The target was the RRM domain of eukaryotic translation initiation factor 3 subunit B from Nicotiana tabacum.

Target sequence: NILVVDNLPVVPKEKFEKLEGVVRKIYSQLGVIKEDGLWMPVDPETHKTLGYCFIEYNTPQEAELSKEKTHGYKLDRSHIFAVNMFDD

Starting nanobody, numbered sequentially along the chain: QVQLQESGGGLVQAGGSLRLSCAVSGITVSDYIMYWYRQAPGKQRELVAIILANGNPLYADSAKGRFTISRDNTKNTVYLQMDNLKPEDTAVYYCNAWTADDDYWGQGTQVTVSS

Backbone model:
Amino acid sequence: NILVVDNLPVVPKEKFEKLEGVVRKIYSQLGVIKEDGLWMPVDPETHKTLGYCFIEYNTPQEAELSKEKTHGYKLDRSHIFAVNMFDD
Amino acid sequence: QVQLQESGGGLVQAGGSLRLSCAVSGITVSDYIMYWYRQAPGKQRELVAIILANGNPLYADSAKGRFTISRDNTKNTVYLQMDNLKPEDTAVYYCNAWTADDDYWGQGTQVTVSS
């Protein structure tokens, strides 16, 4: 029930909130994201995002639907979402 | 040189409609995340709507069901159709073009909704 969203922009600390907000808005319309279920890792040295995030939904069905709906989403001219299931 | 020019604001009665335009030069609107924000006197600037590069719209809760963002790529222009306007919608509305590298703003257009 966890997605990996790849090919996100690498943004500095100042742009983090706006990027995270857009991603959260896209994926929240497709399912219920668990508490603290959206995690966008940053480089500890540069504080820039790493170009991906994790999204955990309440159900695997929501995650699968979201992958289907958003894989290939064009965020801007340079960034097209590559969405996969993160299975352990 | 990048320019974002908002227009279409004005005075309107509650329940009425307005269509805002953001005419853009110097960049291609379909390469950017395009936003509408608004700021009422004494309040923080707040998100109204987003249109992604692929054309997919997203809305703040306050705008859902009443406002529609759209884009005309041949005119390089972003629109905000505002229906069923309320006095609480009174604000300066700003167009914003955003990527990881770029953050461009227009000067804003005033919308005033009278009761």

All structures and binding effects described here were predicted by computation, and none was measured in a laboratory.

The first step, A53L in the nanobody's CDR2, gave a poorer predicted binder. Alanine had rested against target K74 and D76 and formed a backbone hydrogen bond with L75. Leucine touched all three but lost that bond, and backbone bonds from binder D31 and N54 went too. The larger side chain probably held the two backbones apart.

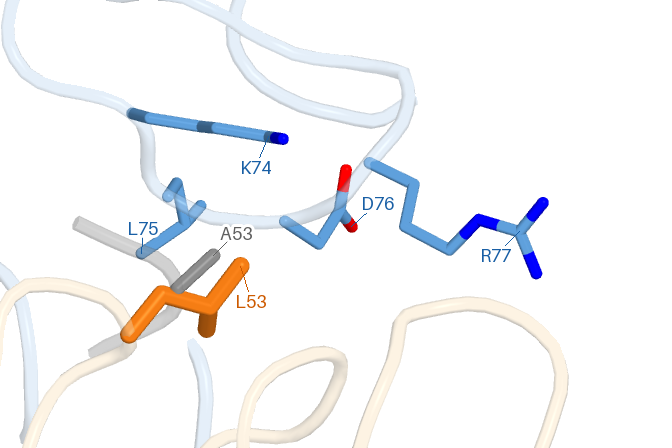
A53L near target K74, L75, D76 and R77, with the old side chain in gray, the new one in orange and target residues in blue. Throughout, dashed lines are the polar contacts of just the one model drawn; the text counts only contacts that most of the models share.

Y32F, in CDR1, left predicted binding about the same and was not kept. Tyrosine had only grazed target L75 and D76, and phenylalanine made no consistent contact, so the hydroxyl seemed to contribute little.

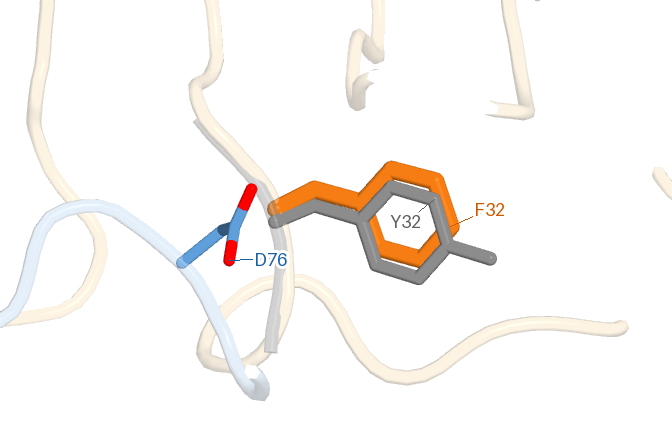
Y32F beside target D76.

With A100W in CDR3, the nanobody was predicted to bind far worse. Alanine had used its backbone to hydrogen bond with target K15. The tryptophan variant could not be placed reliably on the target, so no contacts explain the result, though the large ring may simply not have fitted.

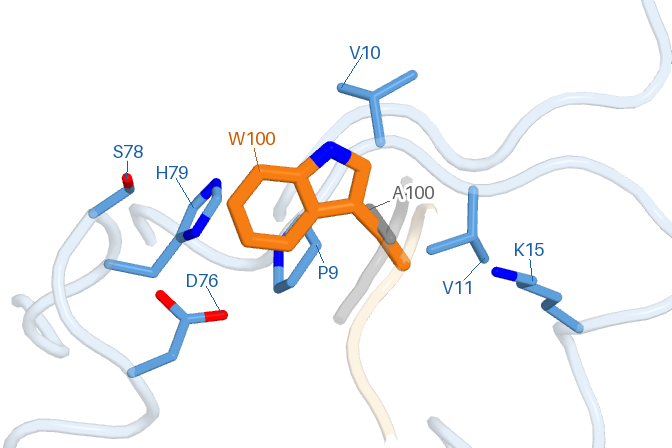
A100W with target P9, V10, V11, K15, D76, S78 and H79.

A53W also produced a far poorer predicted binder with no dependable binding arrangement. Both leucine and tryptophan had now fared worse than alanine, suggesting that the close approach to the backbone of target L75 left little room at this position.

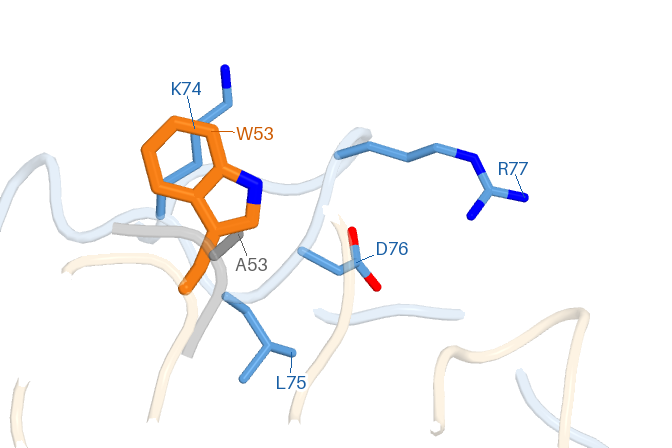
A53W alongside target K74, L75, D76 and R77.

The CDR1 substitution Y35F was predicted to bind better and became part of the parent sequence, the design on which later steps were built. Like tyrosine, phenylalanine lay against K18 and V22 on a target helix, while binder Y37 gained a hydrogen bond to K18. Removing the hydroxyl may have suited the nonpolar surface formed by valine and the hydrocarbon stem of lysine.

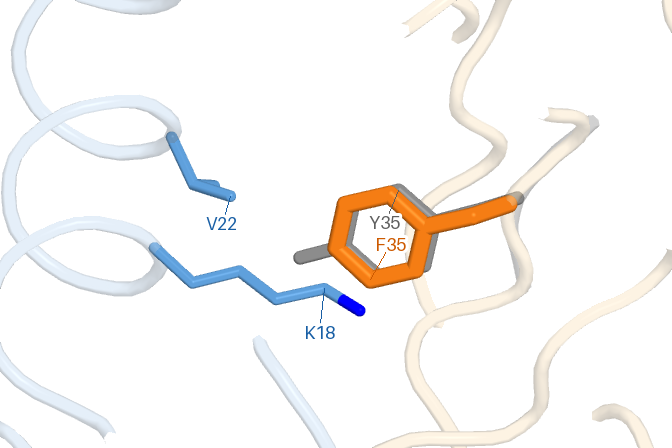
Y35F next to target K18 and V22.

T99V, in CDR3, made a poorer predicted binder than this new parent. Threonine had touched target D76 and hydrogen bonded through its backbone to K15, whereas valine held no lasting contact. Binder D103 gained salt bridges with target K15 and K18, but binder Y37 lost its hold on K18, and binder Y59 its bond to K25. Valine is about the size of threonine, so the missing hydroxyl was a plausible cause of the rearrangement.

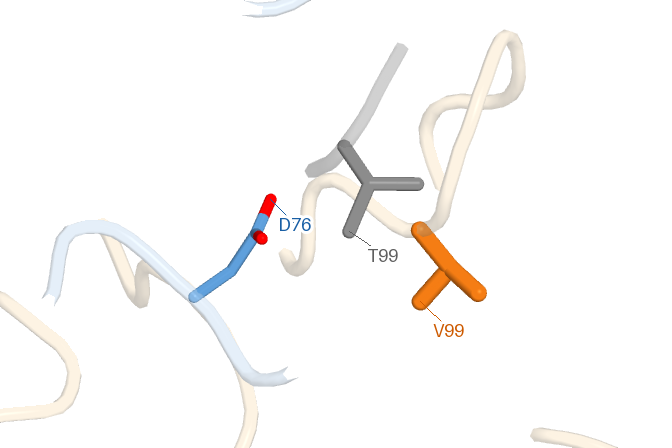
T99V and target D76.

N54S, in CDR2, improved predicted binding and was carried forward. Serine kept asparagine's packing and backbone bond with target K74, and added a bond from its hydroxyl to the K74 backbone. Binder A53 also gained a backbone bond to K74, although binder N56 lost its bond to target Y73. A short polar side chain apparently let the loop sit more snugly.

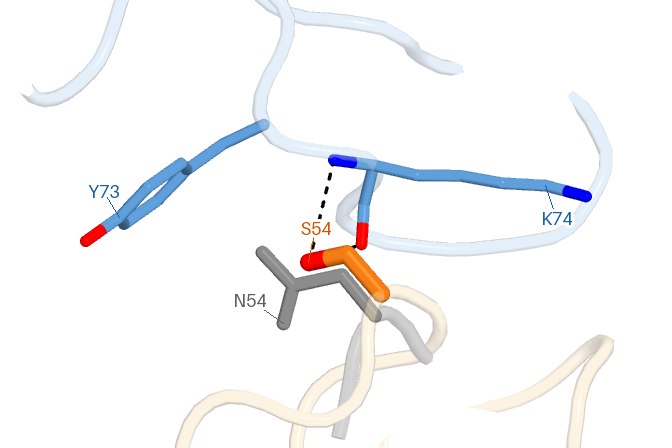
N54S beside target Y73 and K74.

Predicted binding was essentially unchanged by D101E in CDR3, and the parent sequence stayed as it was. Either acid only brushed target K15, so the extra reach brought no new partner. The hydrogen bond from binder Y37 to target K18 disappeared without evident cost.

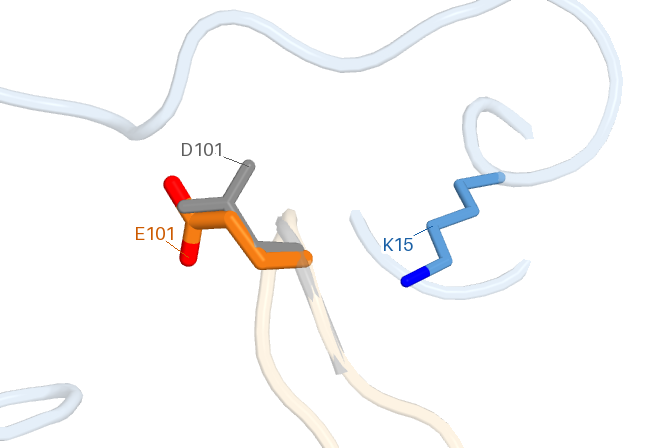
D101E near target K15.

L58I, in CDR2, likewise made little difference to predicted binding and was set aside. Both isomers lay against target K25 and I26. This patch seemed tolerant of either shape, even though the backbone of binder Y59 lost its bond to K25.

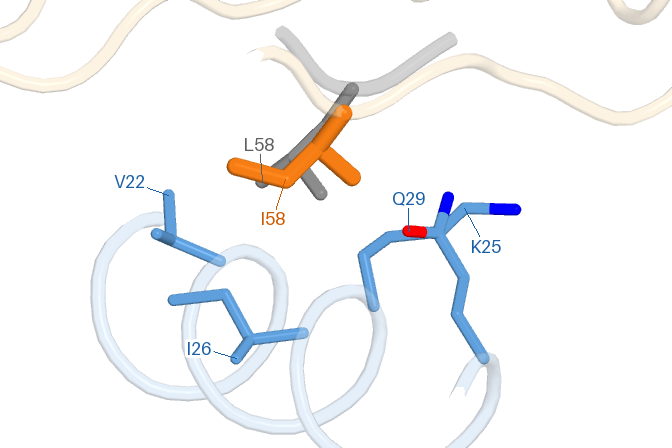
L58I with target V22, K25, I26 and Q29.

The T99I variant was predicted to bind worse. Like valine, isoleucine gave up threonine's contacts with target K15 and D76. Binder D103 again formed salt bridges with target K15 and K18 while binder Y37 let go of K18, and this time binder A100 also lost its backbone bond to K15. Two nonpolar replacements with similar effects suggested that threonine's hydroxyl helped to position CDR3.

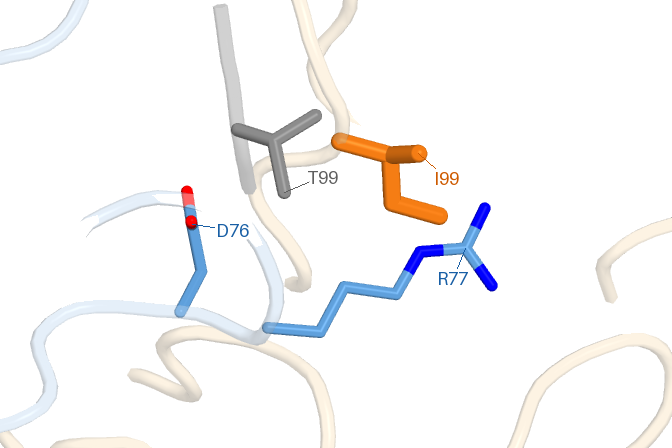
T99I alongside target D76 and R77.

S54Y yielded a poorer predicted binder. Tyrosine kept the backbone bond with target K74 and added packing against Y73, but could not reproduce serine's side-chain bond. Binder A53 lost its bond to K74, binder L52 its contact with Y73, and binder Y37 its bond to K18. The ring's added surface apparently did not compensate.

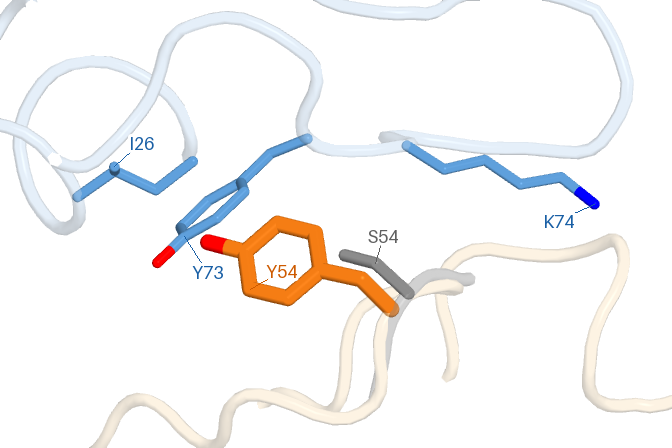
S54Y near target I26, Y73 and K74.

S54Q was also predicted to bind worse than the parent sequence. Glutamine preserved both kinds of hydrogen bond to target K74 and touched Y73, to which binder N56 bonded again. However, the bonds from binder A53 to K74 and from binder Y37 to K18 were lost. A side-chain hydrogen bond alone was evidently not enough, and serine's compactness probably mattered too.

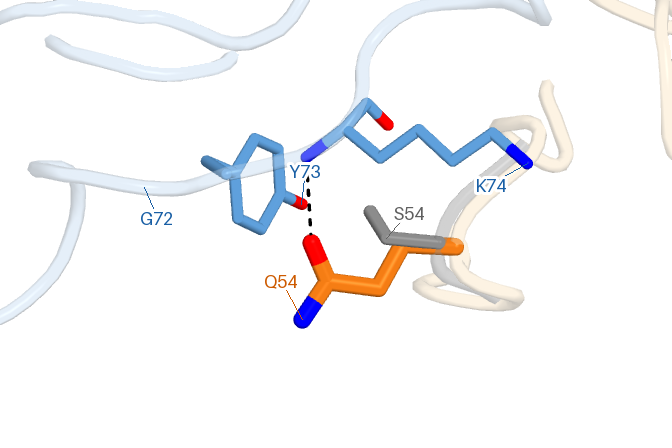
S54Q with target G72, Y73 and K74.

I33M, in CDR1, was about level with the parent in predicted binding and was not adopted. Isoleucine had touched target L75, while methionine also reached V22 and formed a backbone bond with L75. CDR2 gained some packing as well. The contacts do not explain why these additions brought no benefit.

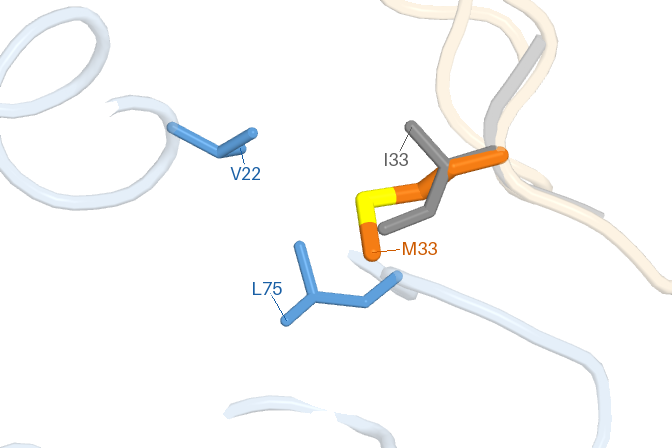
I33M next to target V22 and L75.

S54A resulted in a poorer predicted binder. Alanine retained the packing and backbone bond with target K74 but had no hydroxyl to offer. Binder A53 again lost its bond to K74, while binder N56 regained one to Y73. Taken with asparagine, tyrosine and glutamine, this suggested that the position preferred a side chain both small and able to hydrogen bond.

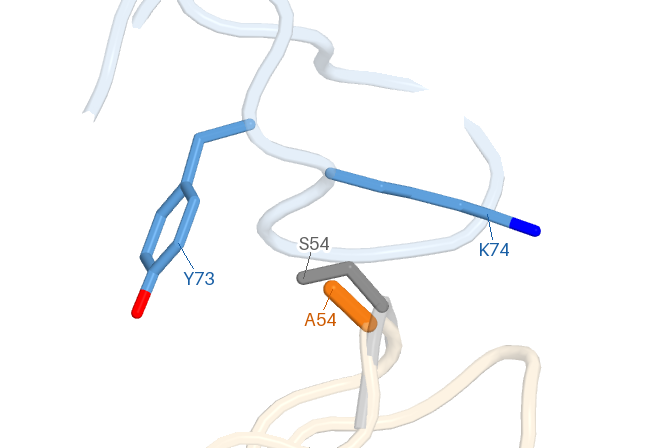
S54A beside target Y73 and K74.

After the charge reversal D31R in CDR1, the nanobody was predicted to bind worse. Arginine kept aspartate's backbone bond and packing with target R77, but placed a positive charge beside that residue's own. Repulsion was the likely reason for the decline.

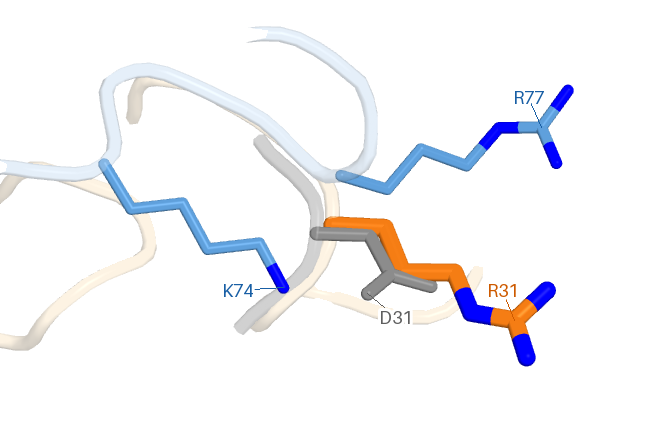
D31R near target K74 and R77.

L52T, in CDR2, gave a far better predicted binder and entered the parent sequence. Leucine had leaned on target I26 and Y73. Threonine left I26, packed against Y73 and L75, and hydrogen bonded to Y73. Around it, binder N56 recovered its bond to Y73, binder S54 came into contact with the same tyrosine, and binder L58 reached target Q29. A smaller, polar residue may have let CDR2 gather around Y73. The two bonds to target K74 that had arrived with N54S were lost, so they were not indispensable in this setting.

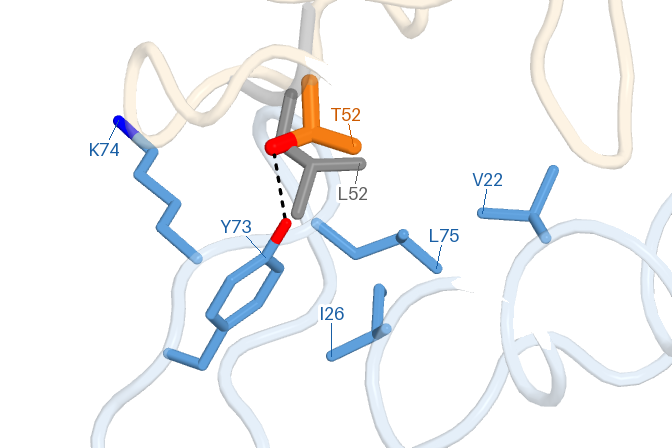
L52T with target V22, I26, Y73, K74 and L75.

N96R, in CDR3, was predicted to bind far worse. Asparagine had hydrogen bonded to target K18, and arginine replaced that bond with a positive charge close to the lysine. Binder Y37 also lost its packing against K18, and binder D102 its backbone bond to target K15. Repulsion, perhaps together with bulk, probably disturbed this part of the interface.

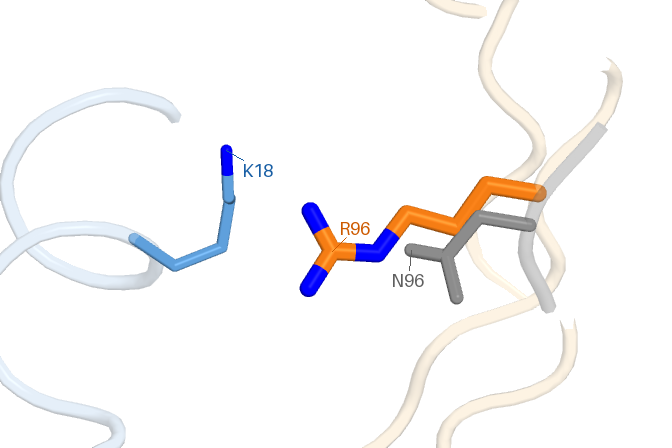
N96R and target K18.

The best design overall combined Y35F, N54S and L52T. It was predicted to bind far better than the starting nanobody, and its interface was modelled with confidence.

Final sequence: QVQLQESGGGLVQAGGSLRLSCAVSGITVSDYIMFWYRQAPGKQRELVAIITASGNPLYADSAKGRFTISRDNTKNTVYLQMDNLKPEDTAVYYCNAWTADDDYWGQGTQVTVSS

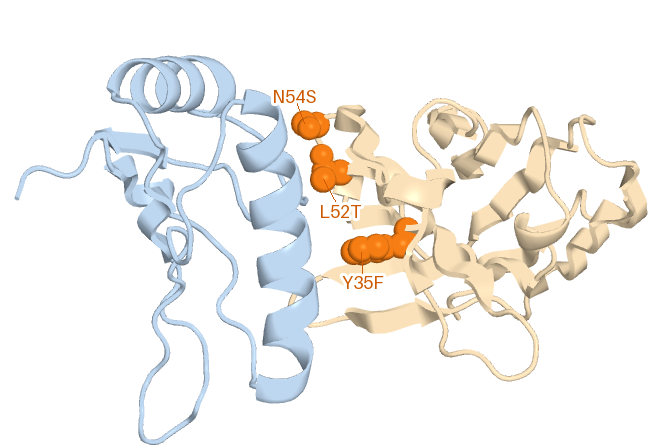
The whole final complex, with the target in pale blue, the binder in pale orange and the side chains that differ from the start as orange spheres.

Against this target, the predictions favored compact CDR2 residues along the target loop from Y73 to R77. Binder T52 and N56 hydrogen bonded to Y73, while the backbones of binder A53 and S54 paired with those of L75 and K74. Of the residues tried, position 53 did best as alanine, and positions 52 and 54 with small side chains bearing a hydroxyl. At the end of that loop, target R77 suited the acidic binder D31, which formed a salt bridge with it in the final model.

On the target's helical surface, the predictions favored aromatic and nonpolar packing: binder F35 against K18 and V22, binder W98 against K15, K18 and L19, and leucine or isoleucine at binder position 58 against K25 and I26. The target's lysines also had neutral hydrogen bonding partners, with binder Y37 and N96 meeting K18, and the backbone of binder T99, A100 and D102 meeting K15.

The changes to avoid in the binder, by these predictions, were bulky side chains at 53, 54 and 100, nonpolar replacements for T99, and positive charge at 31 or 96, where the target presented positive charges of its own.